# Fitting a nanobody to a surface of mixed chemistry

A protein surface that mixes hydrophobic side chains with acids and bases poses an awkward problem. A binder has to cover the greasy parts without stranding a charge away from water or a partner. The target here, a putative HNH endonuclease, offers such a surface across its helices and loops. All structures and binding changes described here are computational predictions, not experimental observations.

The target sequence: MKKHTKIYMQHFDYCLDDVILCEYCNAVAVDIHHIEPRGMGGSKTKDFIANLVALCRSCHIKAEQNKEFNKKVKEIHLKNI

The starting nanobody: QVQLVETGGGLVQAGGSLRLSCAASGNIDSIEGMGWFRQAPGKQRELVAAIYRKGRTEYADSVKGRFTISRDNTKGSVYLQMNSLKPEDTAVYYCAAFVVQPDGSLSIYWGRGTQVTVSS

Predicted complex (target, then binder):
């Protein structure tokens, strides 16, 4: 299990065998993505929960292509952490 | 705009304790979480501990069971109780605030840092 996946699962109280859900639509998440907030300064330590969001493939693609949708995703994440 | 002021660093012998404090000022209502990062010479800055608006906490594996992060009820202040300190904990410790901007983006604001030195 990747380090950032462990961090994410521990924070949101996922059990080891649980499937991680997309924070926007609740479909199965395909990966844990780095948000990359302003002010990071290229820090090697990217793996903290404020910087980690779980998305399904469609929401991830939409967030990469649509700034307003990406903003909504970040807003939901920040309110749930 | 958020400003962060750290206090409480210093020199301590291995096995000792220190308590770091950080006070935020400015637009503190926009803060979704606060925490501590540290940077040793020649290394990258790393998360030590964070506490989020809902009260959940996050710790680096290397400090679990030894360090405790807390936040006071007045908002905008965060503390790091560091127990059983080791020479490996020697670093500059930076207070950080995770801030939601008016446009919905996330920013990290940093304090100036406080030196923690743990001697053998």
């Amino acid at each position: 299990m990747k380090k950032h996946t462990k961090i994410y699962m521990q924070h949101f109280d996922y059990c080891l065998d649980d499937v991680i859900l997309c924070e926007y639509c609740n479909a199965v998440a395909v990966d844990i993505h780095h948000i990359e907030p302003r002010g990071m300064g290229g820090s090697k330590t990217k793996d903290f929960i404020a910087n980690l969001v779980a998305l399904c493939r469609s929401c991830h693609i939409k967030a990469e292509q649509n700034k307003e949708f990406n903003k909504k995703v970040k807003e939901i994440h920040l309110k749930n952490i | 705009q958020v400003q962060l002021v750290e206090t409480g660093g210093g020199l301590v012998q291995a096995g000792g304790s220190l308590r770091l404090s950080c006070a935020a000022s400015g637009n503190i209502d926009s803060i979704e979480g606060m925490g501590w990062f540290r940077q040793a010479p020649g290394k990258q800055r790393e998360l030590v501990a964070a506490i989020y608006r809902k009260g959940r906490t996050e710790y680096a594996d290397s400090v679990k069971g030894r360090f405790t992060i807390s936040r006071d009820n007045t908002k905008g202040s965060v503390y790091l109780q560091m127990n059983s300190l080791k020479p490996e904990d020697t670093a500059v410790y930076y207070c950080a605030a995770f801030v939601v901007q008016p446009d919905g983006s996330l920013s990290i604001y940093w304090g100036r840092g406080t030196q923690v030195t743990v001697s053998s």

Each round edits the incumbent, meaning the best design so far. The nanobody's binding loops are called CDR1, CDR2 and CDR3, and the scaffold beneath them is its framework.

## The patch around target F48 and I49

Would one expect Y52->D with D103->S to bind less well than the starting design? Yes, weaker binding is predicted. Binder Y52, in CDR2, rests against target H11, I49, A50 and I81 and hydrogen-bonds to the A50 backbone, while the backbone of D103, in CDR3, bonds to target K71. The variant cannot be placed reliably. A short acid seems a poor substitute for a ring in such hydrophobic company, but either edit could be responsible.

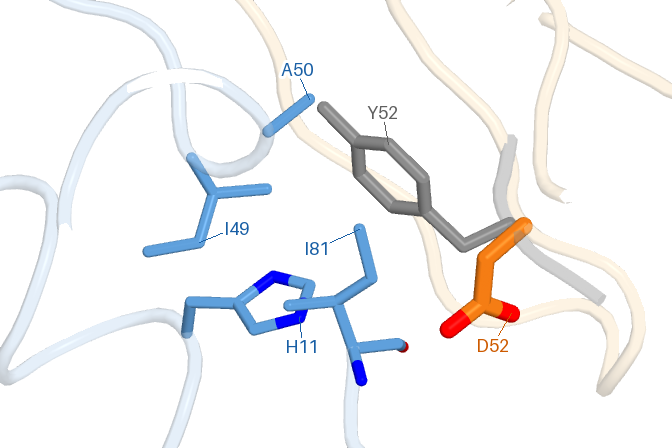
Y52->D is overlaid on the earlier pose near target H11, I49, A50 and I81, with the old side chain gray, the new one orange and the target's residues blue. Only one of the repeated predictions is pictured each time, with dashes for its possible hydrogen bonds; only those that persist from model to model count as bonds in the text.

Does F98->T with S107->Q undermine what the incumbent does well? Yes, predicted binding suffers. Both sit in CDR3, where F98 lies against target F48 and A50, and S107 hydrogen-bonds to target R38. The new arrangement is uncertain, though threonine would plausibly cover less of the patch than phenylalanine.

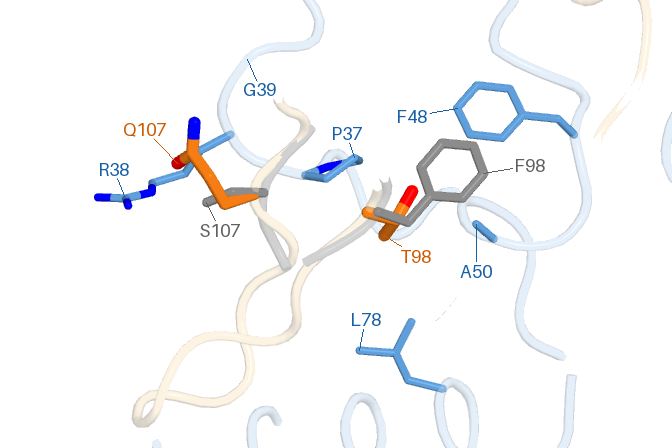
F98->T and S107->Q are overlaid on the earlier pose near target R38, F48 and A50.

How does E58->W alter recognition of the target? It worsens in the model. Binder E58, in CDR2, touches target F48 and I49 and hydrogen-bonds to the I49 backbone. No dependable pose emerges for tryptophan, whose bulk and lack of an acceptor oxygen may outweigh its hydrophobic appeal.

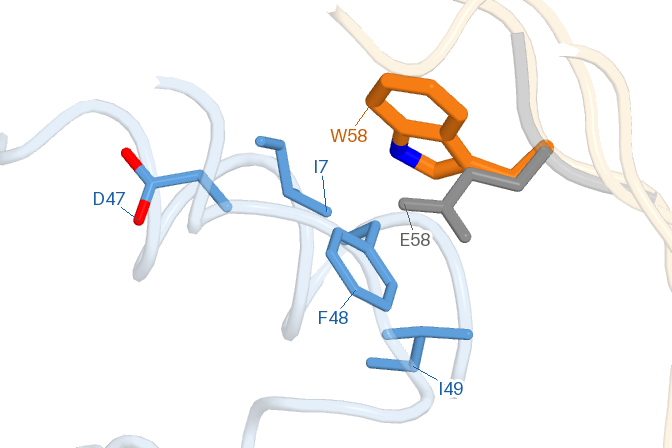
E58->W is overlaid on the earlier pose near target D47, F48 and I49.

What do Y52->L and F98->L do for binding? They are predicted to impair it. The binder gives up the rings that meet target H11, F48, I49, A50 and I81, and where the leucines would settle is unclear. Hydrophobicity alone is apparently insufficient at one or both positions.

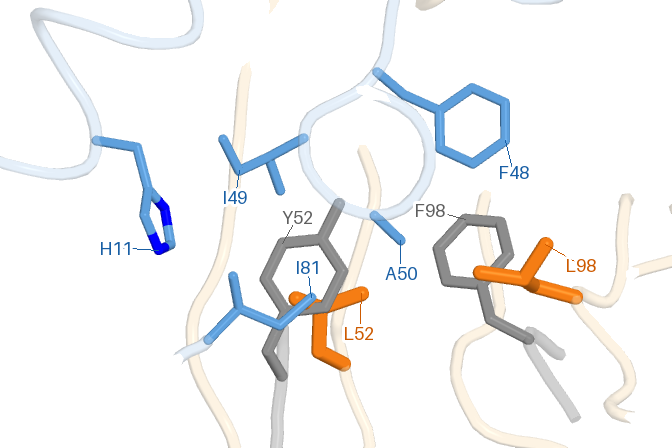
Y52->L and F98->L are shown with target H11, F48, I49, A50 and I81.

Should Y52->R with S107->K weaken binding? Yes, that is the prediction, so the starting design remains the incumbent. There is no trustworthy pose to inspect. In the old one, the edits would put positive charge where the tyrosine meets target I49 and I81, and where the serine bonds to the already positive target R38. Either could be unfavorable.

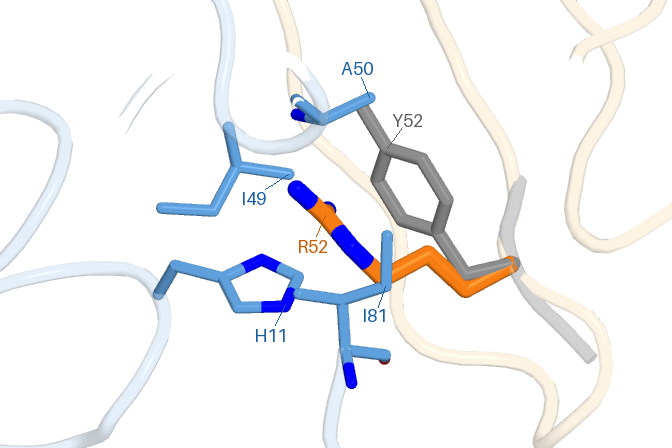
Y52->R is overlaid on the earlier pose near target H11, I49, A50 and I81.

## The helix around target K74 and the edge near H11

Does G104->D with I108->D erode the incumbent's hold? No, it builds on it in the model, and this variant becomes the incumbent. In CDR3, G104 only grazes target K71 and K74, whereas D104 lies against target E75 despite their like charges. Binder I108 touches target P37, M40 and F48 and pairs backbones with R38; D108 instead forms a salt bridge, a pairing of opposite charges, with target K74.

The pose shifts too, with binder L106 leaving target P37 and R38 for K71, and binder V100 reaching target E75. The gain may reflect this broader resettling along the helix, and neither edit can claim it alone.

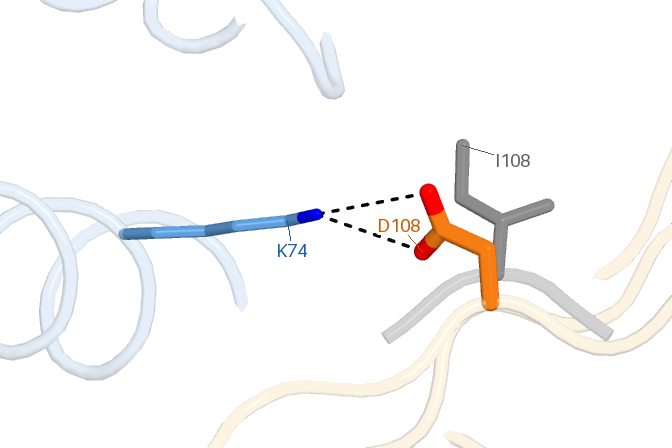
I108->D is shown beside target K74, with the old binder overlaid on the new pose.

How do R56->K and L106->P change recognition? Predicted recognition improves greatly, and both edits are kept. In CDR2, K56 retains the arginine's contact with target H11 and adds a salt bridge to D13. In CDR3, P106 keeps the leucine's contacts with target K71 and K74 but not E75. The new charge pair may help, as may proline's stiffening of the loop.

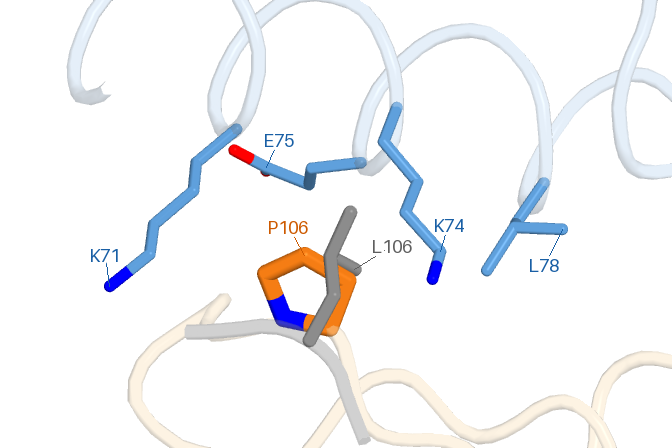
L106->P is shown with target K71, K74, E75 and L78.

And K56->S with P106->D? Modelled binding falls sharply. Binder S56 hydrogen-bonds to the backbone of target I81 but gives up H11 and the D13 bridge. Binder D106 loses the proline's contacts with target K71 and K74 and sits near another acid, target E36. A new bridge from binder E32 to target K79 evidently fails to compensate.

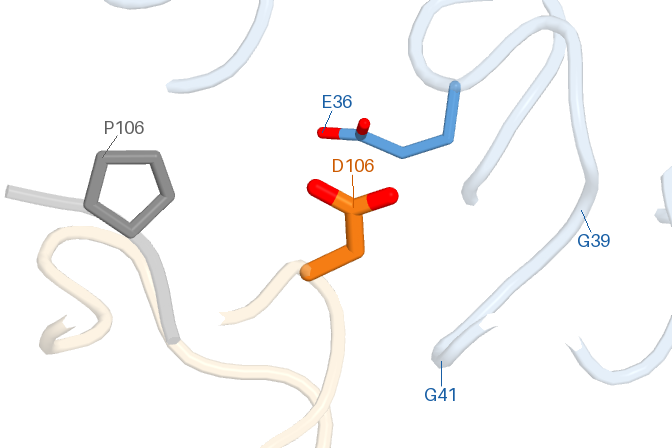
P106->D is shown near target E36, G39 and G41, with the old binder overlaid on the new pose.

Would one anticipate weaker binding from Y52->H? Yes, much weaker binding is predicted. Histidine still touches target I49 and I81 but loses the tyrosine's contact with H11. This lone edit suggests that the larger ring's reach matters, which also fits the aspartate, leucine and arginine variants.

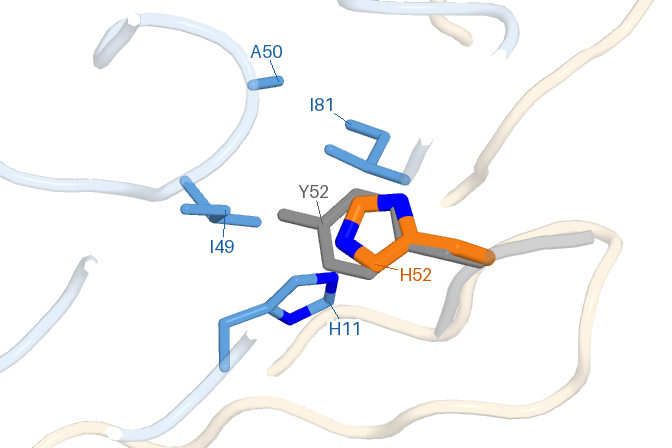
Y52->H is shown with target H11, I49, A50 and I81.

Does D108->Y undercut the incumbent? Yes, severely, by the model's reckoning. Tyrosine finds target E36 and a hydrogen bond to the A50 backbone, but the K74 salt bridge disappears, and binder P106 loses target K71 and K74. The aspartate may be holding its stretch of CDR3 against the helix.

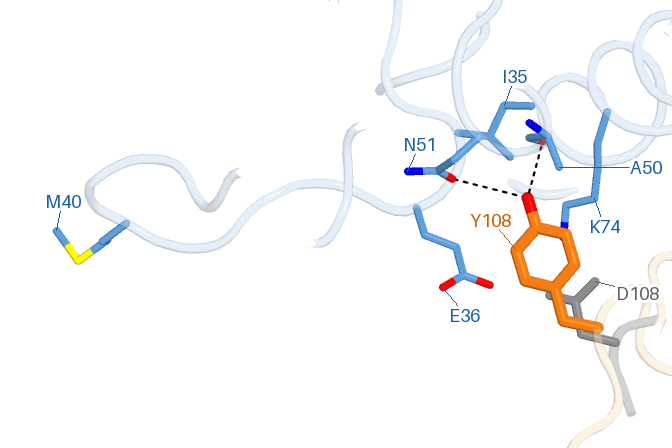
D108->Y is shown with target E36, M40, A50 and K74.

## From target L78 and K79 across to E36

What does E32->Y do to recognition? It improves in the prediction, and Y32 joins the incumbent. This CDR1 position rests on target L78 and K79 both before and after, so the contacts alone do not explain the gain. Perhaps a ring covers leucine and the hydrocarbon stem of lysine better than glutamate does.

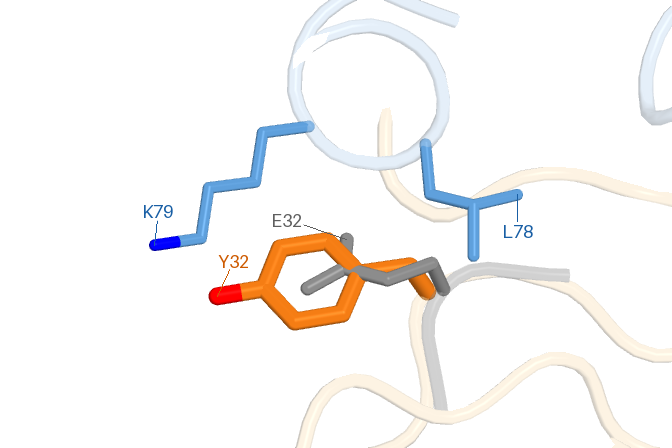
E32->Y is shown with target L78 and K79.

What of D108->R and binding? A large loss is predicted. Binder D108 bridges to target K74 while sitting near the like-charged E36. Arginine bridges to E36 instead, and elsewhere binder K54 and V100 lose contacts with target N80 and K79, respectively. Which partner a salt bridge engages seems to matter more than removing a nearby repulsion.

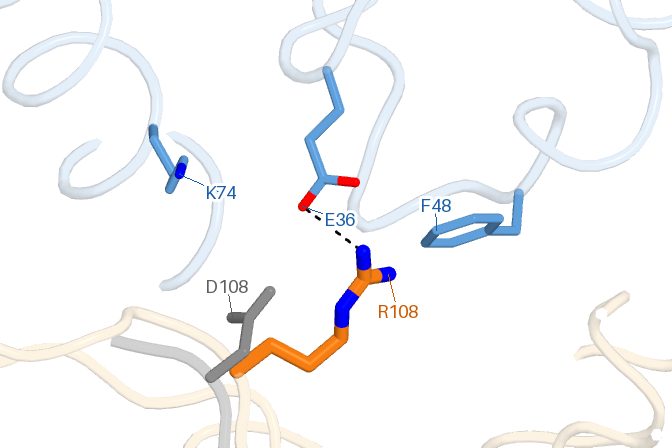
D108->R is shown with target E36, F48 and K74.

With Y32 in place, should D108->Y bind less well than the incumbent? Yes, far weaker binding is expected. Tyrosine now lies against target P37, again at the cost of the K74 bridge, and framework residues Q44 and E46 lose contacts with target T45. Binder S107 comes to touch K74, but seems no replacement for a charged partner.

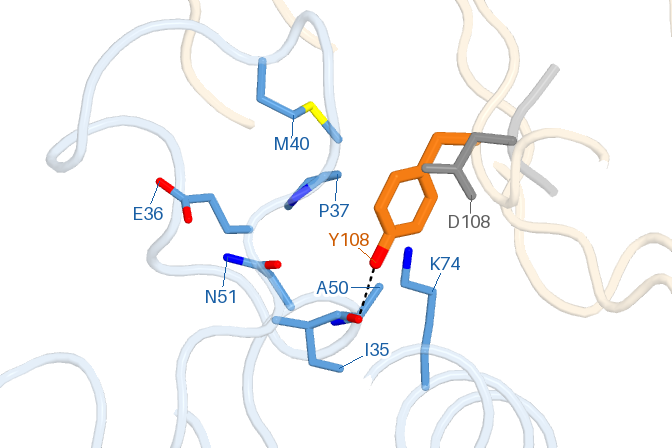
D108->Y is shown with target E36, P37, M40 and K74.

Does E58->L with D108->K compromise the incumbent? Yes, predicted binding drops steeply, and no reliable pose is found. Leucine's side chain cannot reproduce the glutamate's hydrogen bond to the backbone of target I49, and lysine cannot replace the aspartate's bridge to target K74. Both losses are plausible causes, but their shares are unknown.

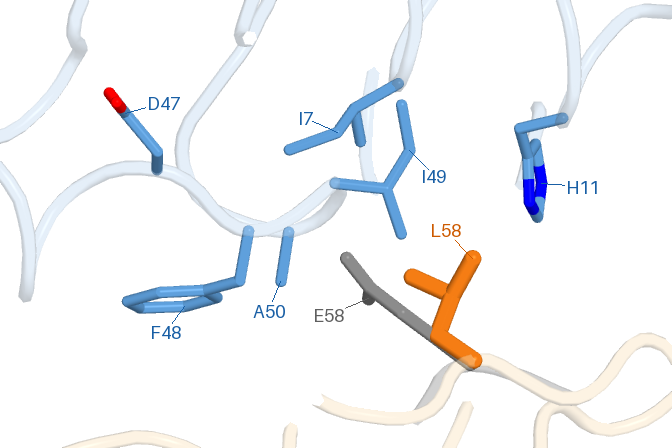
E58->L is overlaid on the earlier pose near target D47, F48, I49 and A50.

## Target D13 and the lysines along the helix

How does K56->S with P106->D affect recognition now that the binder carries Y32? It worsens in the model. Serine again trades target H11 and D13 for the I81 backbone, while aspartate only brushes target K71, where proline meets both K71 and K74. Binder S107 gains a hydrogen bond to K74, but binder Y52 loses target H11, and binder D104 loses a salt bridge that it makes to target K79 in the incumbent. The cost may be spread across these sites.

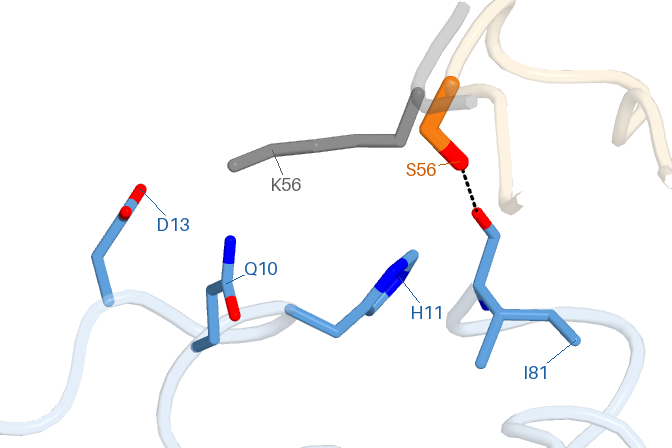
K56->S is shown with target Q10, H11, D13 and I81.

And P106->I on its own? It greatly impairs predicted binding. Isoleucine keeps target K74 but not K71, and the framework contacts rearrange, with binder D61 losing its bridge to target K3. Considering the leucine and aspartate versions too, proline may offer a backbone shape that other residues do not hold.

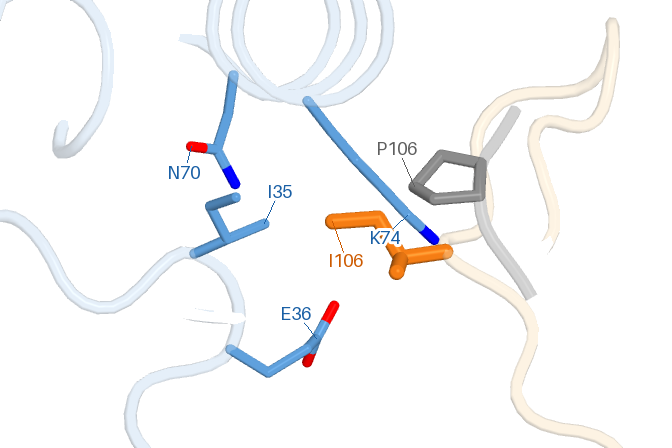
P106->I is shown near target I35, E36, N70 and K74, with the old binder overlaid on the new pose.

Would one expect Y32->I with D104->V to weaken binding? Yes, a large decline is predicted. Binder I32 keeps target L78 but exchanges K79 for I81. Binder V104 makes no lasting contact, whereas the aspartate touches target E75 and bridges to K79. Binder F98, V100 and P106 also lose contacts along the helix, suggesting a wider loosening that cannot be assigned to either edit alone.

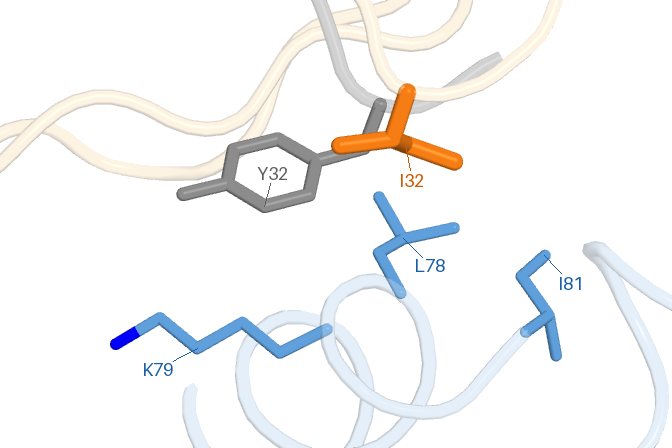
Y32->I is shown with target L78, K79 and I81.

## The whole interface

The best design overall carries E32->Y, R56->K, G104->D, L106->P and I108->D. It is predicted to bind far better than the start, and its interface is modelled with confidence.

Its sequence: QVQLVETGGGLVQAGGSLRLSCAASGNIDSIYGMGWFRQAPGKQRELVAAIYRKGKTEYADSVKGRFTISRDNTKGSVYLQMNSLKPEDTAVYYCAAFVVQPDDSPSDYWGRGTQVTVSS

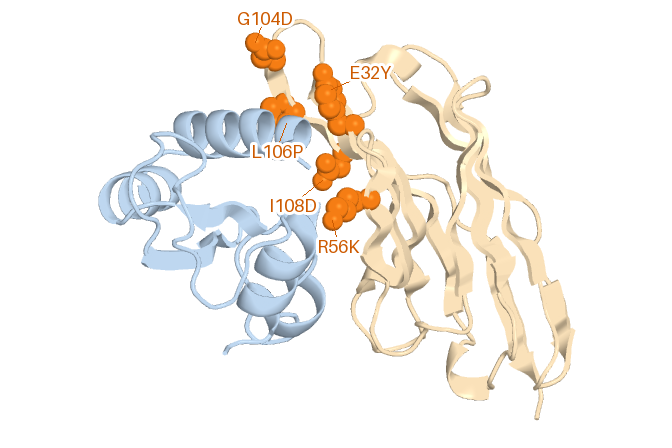
The final complex has the target in pale blue, the binder in pale orange and the side chains that differ from the start as orange spheres.

The predictions favor aromatic cover for this target's hydrophobic residues: binder Y52 against target H11, I49 and I81, binder F98 against target F48, A50 and L78, and binder Y32 against target L78 and K79. Framework F37 and L47 also meet target F48, and binder V100 lies along the helix, though these positions go untested.

Around that core, they favor specific polar partners: binder E58 for the backbone of target I49, binder K56 for target D13, binder D104 for target K79, and especially binder D108 for target K74, with proline nearby at binder position 106. Single edits support Y32, Y52, E58, P106 and D108, while the case for K56, F98 and D104 rests on paired edits.

The predictions disfavor shrinking or charging the central rings, putting a hydrophobic side chain at binder position 58, replacing the proline, or exchanging the acid at 108 for a base or a ring. On this surface, a new contact is expected to be a poor trade when it costs CDR3 its hold on the helix around target K74.